Editing a minibinder against a Paenibacillus CheW-like protein

The target was a CheW-like domain-containing protein from Paenibacillus.

Target sequence: MMIRSSDQYIECMADNQRIALPIHAVQEIIRFELFNPTPQLDPQVLGTISWYGRTLPVVRLQPNSNDNDSADFAKSCMTARILILRQHNQAILGLYVDRVCRIATHPQHLWTATSTYPWITRYLEQDYTHISLLDIESLNYAFGLTTTR

Starting binder sequence: QEIDLEKFADDFSLFLIFEDENGYVLLARDKDGTAYLARIPGDDEEFGEPEKISEEEYEELLARYDREREEAAQ

This is the structural model for those sequences.
């Protein structure tokens, strides 16, 4: 039996963008305050986390965007989360988001293809909101620690 | 066909999303520490409303998730 992508998504705010991830791609969600950042050469990589013996990179899609006082830093710390993403039943990376918004159903035909970034392959417009769908495989390829080939 | 997490849990901790035979399960706590369960069917069925659950049920479900997490980390 073929396993199909679900029509259910977790929607988050990340750097003033509304993003969506398939619900099956999220292993768990942890508070950002549990993360210990380390200096990294790649500005999108905030550091690493040890998750049950696995070392995972923690990434932010658009570092340094709108970092002034567009949002109170203390409020951002309270709502910020790290999504532990999974692919093929394996944890692959942590995604920093400013907050988690909702879980919603969007049938596949509502998505429109796009190529704005390698890890954003589709979008939809709903209630005057642009929602960008993350491609987990492309994100892992760009930032995953297991890409030592 | 949605669960509004911002309205529901201002300062919630979402710990797990795992799959059982009926779809996905979301366990969460709100800012007052009250535990909630939400079921998210895998088909086009309607979302279940978030339900308050007892601490015993929360811990039992968390223990199931811990086993899945151990398998996923191996």

Every structure and outcome described here was computed, and none was measured.

1. The first mutant changed binder glutamine 1 to histidine, leucine 5 to phenylalanine, leucine 14 to isoleucine and tyrosine 24 to proline. In the starting design, our initial reference, the first three made backbone hydrogen bonds with target Thr105, Cys101 and Ile29, respectively, and Tyr24 lay against target Ile23 and His24. Computed binding went down sharply. All three bonds disappeared, although Phe5 still touched target Val100, Arg102 and Ile103. Proline suits strands poorly, so Pro24 may also have strained the binder's fold.

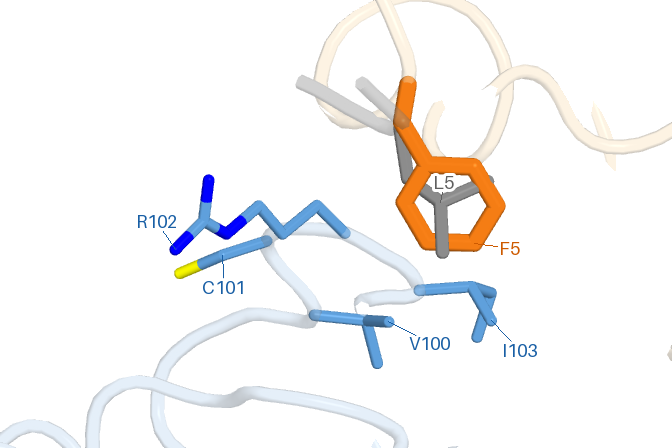
Binder leucine 5 to phenylalanine, with the old side chain gray, the new one orange, and target Val100, Cys101, Arg102 and Ile103 blue. Here and below, any dashes link polar atoms that lie close in one sampled model; only those that persist from model to model count as bonds in the text.

2. Next came glutamate 6 to tyrosine, tyrosine 24 to isoleucine, leucine 26 to tryptophan and arginine 69 to phenylalanine. Binder Glu6 and Arg69 had formed salt bridges with target Arg99 and Glu28, respectively, while Leu26 had grazed target Ile103. The set was predicted to be strongly deleterious. The binder could not be placed reliably, so the loss of those charge pairs is only a possible explanation.

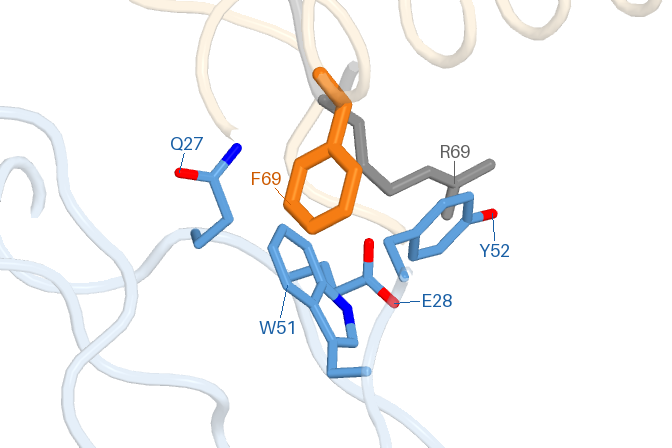
Arginine 69 to phenylalanine, superimposed on the reference pose, with target Gln27, Glu28, Trp51 and Tyr52.

3. This mutant combined glutamine 1 to asparagine, isoleucine 3 to valine and phenylalanine 15 to tyrosine. The first two positions had paired their backbones with target Thr105 and Ile103, and binder Phe15 had only brushed target Glu28 and Ile29. Computed binding went down. Both pairings survived and Tyr15 added one with target Ile29, but binder Phe12 lost its bond to target Arg81, and binder Phe47 left target Gln8 and Ala104. Those losses may have outweighed the gain.

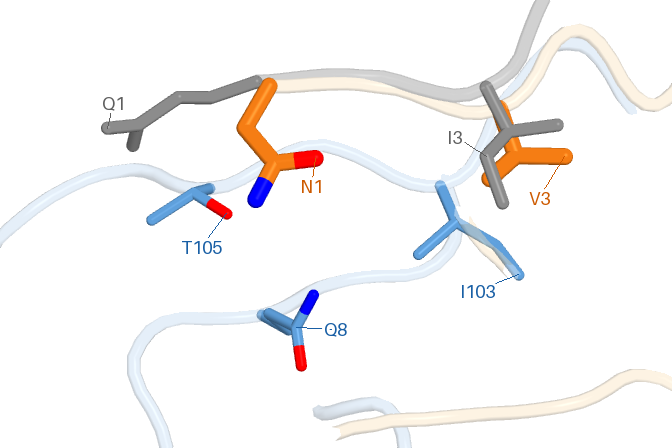
Isoleucine 3 to valine and glutamine 1 to asparagine, with target Gln8, Ile103 and Thr105.

4. Isoleucine 3 to valine and phenylalanine 15 to tyrosine returned, now with leucine 14 to glutamine and glycine 42 to serine. Binder Leu14 had held the backbone pairing with target Ile29, and Gly42 had scarcely reached target Gln8. The combination was predicted to be beneficial and became the reference. In a shifted pose, Tyr15 took over that pairing, Gln14 hydrogen-bonded to target Glu28 and touched target Ile30, and binder Ser13 paired with target Arg31. Val3 settled against target Ile103. The binder's strand probably fitted the target's better in this alignment, though no single edit could be credited.

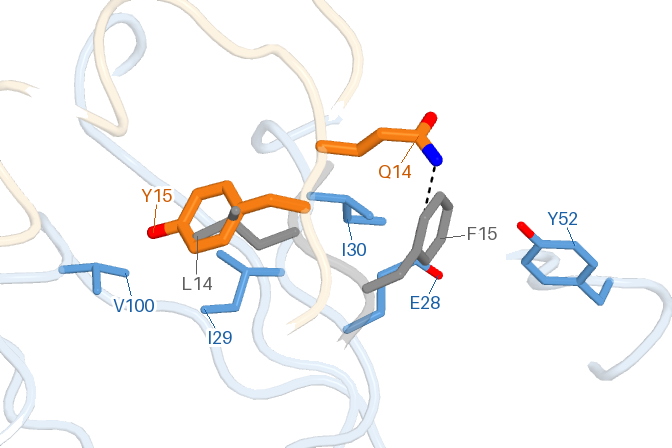
Leucine 14 to glutamine and phenylalanine 15 to tyrosine, with the old binder overlaid on the new pose near target Glu28, Ile29 and Ile30.

5. The edits here were alanine 9 to threonine and alanine 28 to asparagine. The backbone of binder Ala9 had bonded to target Arg81, while Ala28 had no lasting partner. Computed binding fell steeply. Thr9 kept the bond, but the pose moved, binder Ser13 lost its pairing, and binder Ile17 and Tyr24 left target Ile103. Asn28 also lacked a target partner, so any harm from it was probably indirect, perhaps through the binder's own sheet.

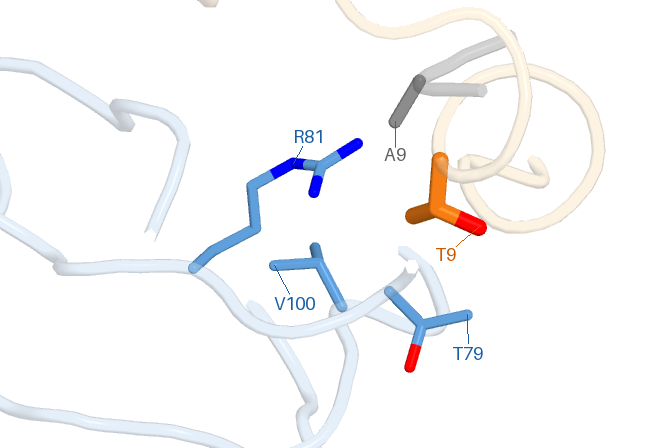
Alanine 9 to threonine, with target Thr79, Arg81 and Val100.

6. Alanine 9 to threonine was then joined by aspartate 11 to glutamine and aspartate 44 to glycine. Neither aspartate had a stable target contact in the reference. Computed binding went up, and all three edits were carried forward. Thr9 retained the bond to target Arg81, binder Phe12 regained its own, and binder Tyr15 leaned on the same arginine. Gln11 just grazed target Arg31. The edited side chains explained little, but the result made Asn28 the likelier culprit in mutant 5.

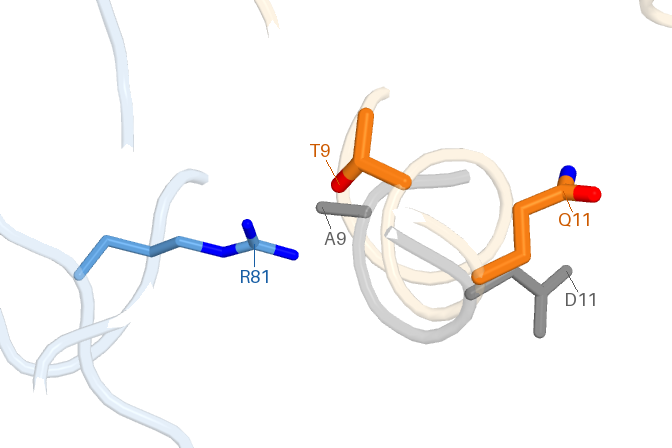
Alanine 9 to threonine and aspartate 11 to glutamine, with target Arg81.

7. This mutant carried glutamine 1 to tyrosine, phenylalanine 12 to methionine and arginine 69 to methionine. The first two had bonded through their backbones to target Thr105 and Arg81. Binder Arg69 had bonded to the backbone of target Val26, beside target Gln27 and Arg86. The prediction was strongly deleterious. The bonds at positions 1 and 12 persisted, but the pose shifted and Met69 lay against target Gln27, Trp51 and Tyr52 without a hydrogen bond. Arginine's polar tip may have been useful despite the neighboring positive charge.

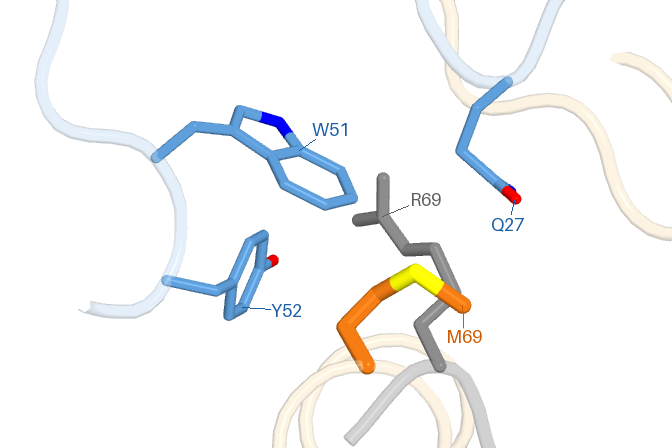
Arginine 69 to methionine, with the old binder overlaid on the new pose near target Gln27, Trp51 and Tyr52.

8. Next were tyrosine 15 to arginine, leucine 16 to methionine and tyrosine 24 to threonine. Binder Tyr15 had rested on target Ile29 and Arg81, and Leu16 had skimmed target Gln27 and Glu28. Tyr24 had bonded to target Gln8 while covering target Ile23 and Ile103. Computed binding dropped a long way. Met16 reached target Glu28, but Arg15 sat near target Arg31 and Arg81, and Thr24 touched only target Ile23. Charge repulsion and lost aromatic packing both seemed likely contributors.

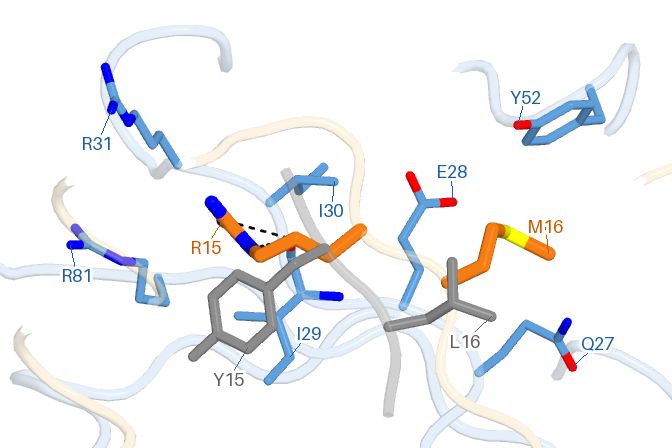
Tyrosine 15 to arginine and leucine 16 to methionine, with target Glu28, Ile29, Arg31 and Arg81.

9. Valine 3 to isoleucine and tyrosine 15 to phenylalanine restored two starting residues. Val3 had nestled against target Ile103, and Tyr15 against target Ile29 and Arg81. This pair was predicted to be highly deleterious. The backbone pairings held, but the pose moved, Ile3 no longer packed against target Ile103, and Phe15 missed target Arg81. Valine and tyrosine thus mattered as a pair in this setting, even though they had not been enough in mutant 3.

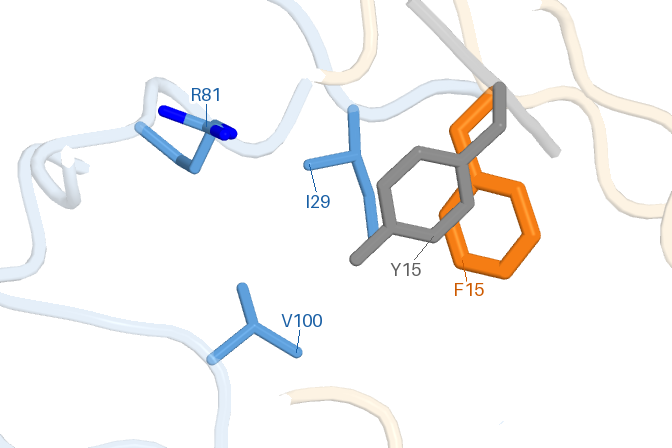
Tyrosine 15 to phenylalanine, with target Ile29, Arg81 and Val100.

10. This mutant changed leucine 5 to valine, tyrosine 15 to histidine and aspartate 66 to phenylalanine. Binder Leu5 had paired with target Cys101 and touched target Val100, Arg102 and Ile103, while Asp66 had bonded to target Gln27. Computed binding went far down. In an altered pose, Val5 lost the pairing and target Val100, His15 missed target Arg81, and Phe66 met target Trp51. Since phenylalanine at position 5 had also lacked that pairing, leucine's shape may position the backbone particularly well.

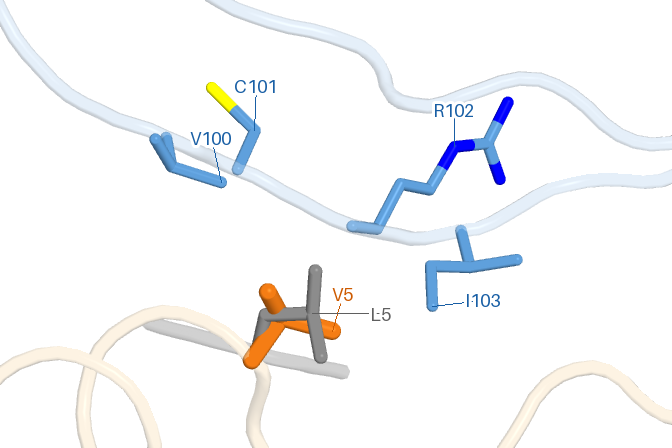
Leucine 5 to valine, with target Val100, Cys101, Arg102 and Ile103.

11. Four edits came together: threonine 9 to aspartate, serine 13 to glutamine, isoleucine 17 to tryptophan and alanine 72 to glutamate. Thr9 and Ser13 had bonded to target Arg81 and Arg31, Ile17 had touched target Ile23 and Ile103, and Ala72 had brushed target Arg4. The set was predicted to be severely deleterious. Yet Asp9 formed a salt bridge with target Arg81, Trp17 additionally reached target Ile10, Val26 and Ile29, and Glu72 met target Asn89. The pose shifted, however, and binder Asp10 and Phe12 lost backbone bonds, suggesting that the new contacts came at the expense of the overall fit.

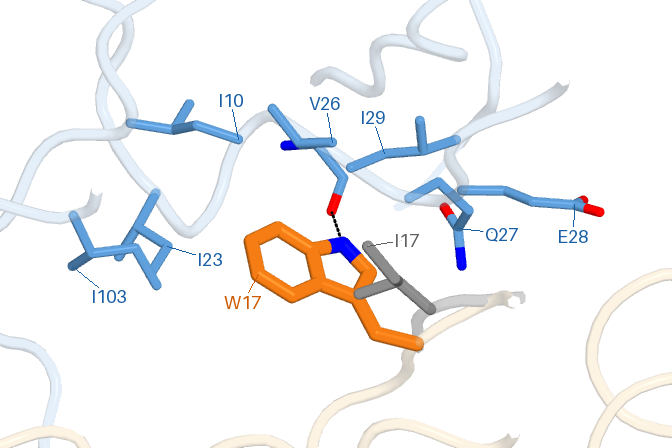
Isoleucine 17 to tryptophan, with the old binder overlaid on the new pose near target Ile10, Ile23, Val26, Ile29 and Ile103.

12. Alanine 28 to asparagine reappeared with arginine 64 to glutamate. Neither old residue had consistently touched the target. Computed binding went down heavily. Neither new residue engaged it either, but the pose moved and binder Val3, Asp10 and Tyr15 lost contacts. Together with mutant 5, this suggested that the binder's strand accommodated Asn28 poorly, although that edit was never tested alone.

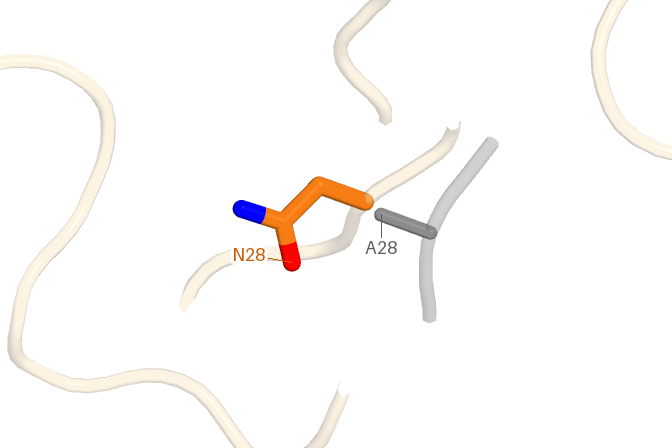
Alanine 28 to asparagine, with no target residue near enough to draw.

13. Two acids were exchanged: aspartate 66 to glutamate and glutamate 70 to aspartate. Their partners had been target Gln27 and Asn89, respectively. The exchange was predicted to be neutral, and the reference stayed. Both contacts remained, and Asp70 added a salt bridge with target Arg86. That gain may have been offset by contacts lost elsewhere, at target Arg31 and Arg81.

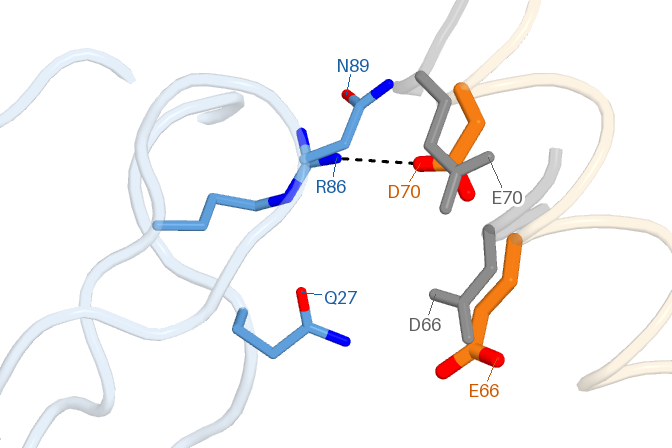
Glutamate 70 to aspartate and aspartate 66 to glutamate, with target Gln27, Arg86 and Asn89.

14. The next mutant paired isoleucine 17 to phenylalanine with glutamine 74 to serine. Ile17 had lain against target Ile23 and Ile103, while Gln74 had no regular partner. There was a large fall in computed binding. Phe17 touched the same isoleucines, but binder Val3 lost its packing and binder Phe12 its bond. As with tryptophan, a ring may have been too bulky here, though the contacts did not fully explain so large a drop.

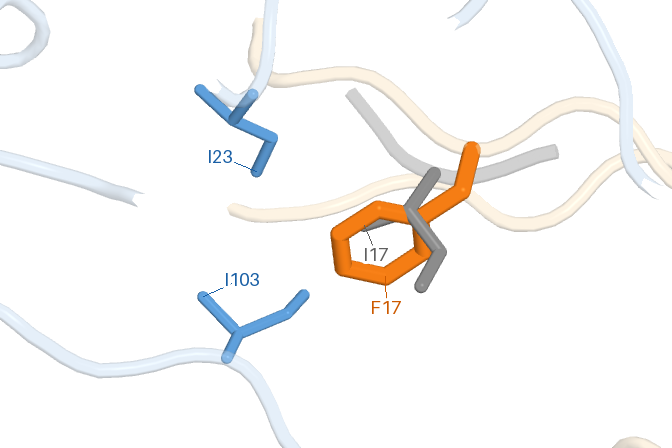
Isoleucine 17 to phenylalanine, with target Ile23 and Ile103.

15. Glutamine 14 to glycine came with tyrosine 15 to phenylalanine. Gln14 had engaged target Glu28 and Ile30, and Tyr15 target Ile29 and Arg81. These edits were predicted to be strongly deleterious. Gly14 merely skimmed target Ile29, Phe15 missed target Arg81, and binder Ser13 lost its pairing as the pose moved. Glycine's flexibility may have loosened the strand, besides removing a hydrogen-bonding side chain.

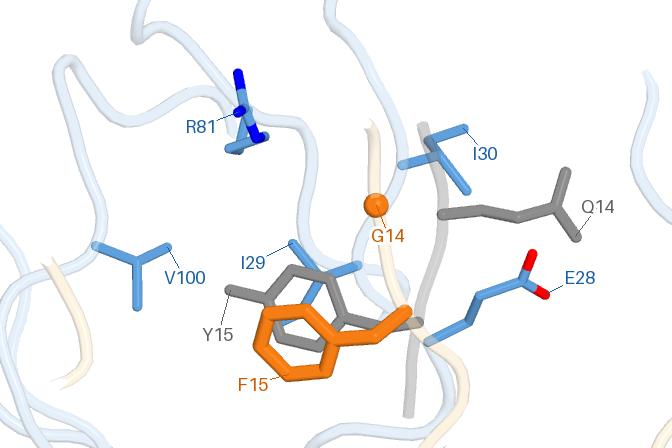
Tyrosine 15 to phenylalanine and glutamine 14 to glycine, with target Glu28, Ile29, Ile30 and Arg81.

16. This mutant combined threonine 9 to alanine, tyrosine 15 to phenylalanine, glutamate 68 to alanine and glutamate 70 to alanine. Thr9 and Tyr15 had contacted target Arg81, Glu70 had touched target Asn89, and Glu68 had no steady partner. Computed binding declined sharply. Ala9 kept its backbone bond, but Phe15 and binder Phe12 no longer engaged target Arg81, and Ala70 hardly reached target Asn89. Every return to Phe15 had fared badly, suggesting a role for the tyrosine hydroxyl, although other edits always accompanied it.

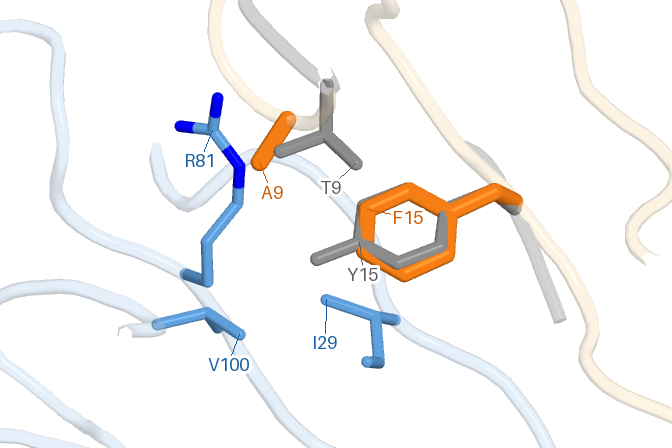
Tyrosine 15 to phenylalanine and threonine 9 to alanine, with target Ile29, Arg81 and Val100.

17. The edits here were aspartate 66 to threonine and alanine 73 to leucine, both in the binder's second helix. Asp66 had bonded to target Gln27, while Ala73 had no stable contact in the reference. Computed binding went up, making this mutant the reference. Thr66 gave up the bond, and Leu73 reached target His24, so the longer nonpolar side chain plausibly helped anchor the helix end. Binder Tyr15 lost its packing with target Arg81, which suggested that this contact alone could not explain the preference for tyrosine.

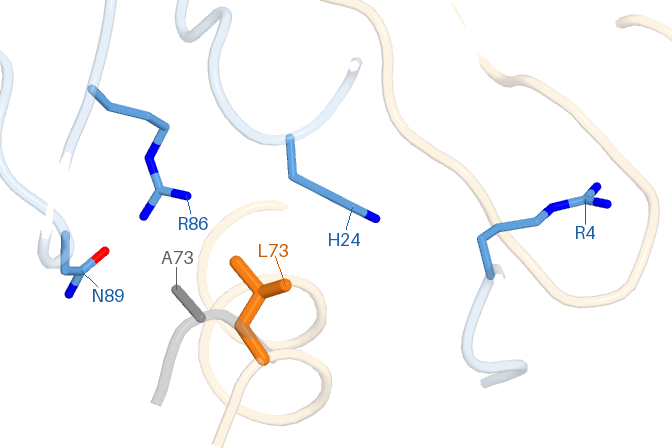
Alanine 73 to leucine, with target Arg4, His24, Arg86 and Asn89.

Mutant 17 was the best design overall, with predicted binding far above the start. It accumulated the edits of mutants 4, 6 and 17.

Final binder sequence: QEVDLEKFTDQFSQYLIFEDENGYVLLARDKDGTAYLARIPSDGEEFGEPEKISEEEYEELLARYTREREEALQ

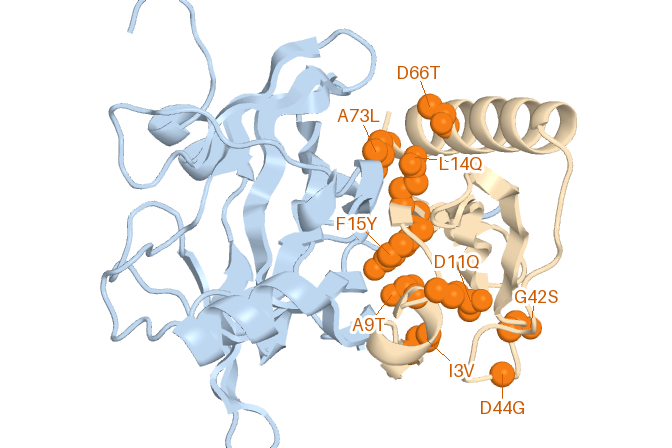
The final complex, with the target pale blue, the binder pale orange, and side chains that differ from the start as orange spheres.

The predictions favored backbone pairing along two stretches of the target. Binder Gln1, Val3, Leu5 and Glu6 followed target Thr105, Ile103 and Cys101, with aliphatic side chains at positions 3 and 5, and acids at 2 and 6 facing target Arg102 and Arg99. Binder Ser13 and Tyr15 paired with target Arg31 and Ile29, with polar Gln14 between them bonding to target Glu28. Around these, the favored design placed Ile17 and Tyr24 on the target's isoleucine patch, a hydrogen-bonding Arg69 near target Gln27, and nonpolar Leu73 on target His24.

The predictions disfavored mutants with rings at binder position 17, positive charge at 15, glycine at 14, asparagine at 28 or nonpolar residues at 69, and those replacing Leu5, Tyr15 or Tyr24. Because edits always came in groups, each preference remained an inference. Across the series, extra contacts alone did not ensure better computed binding, and they often came with lost backbone bonds elsewhere.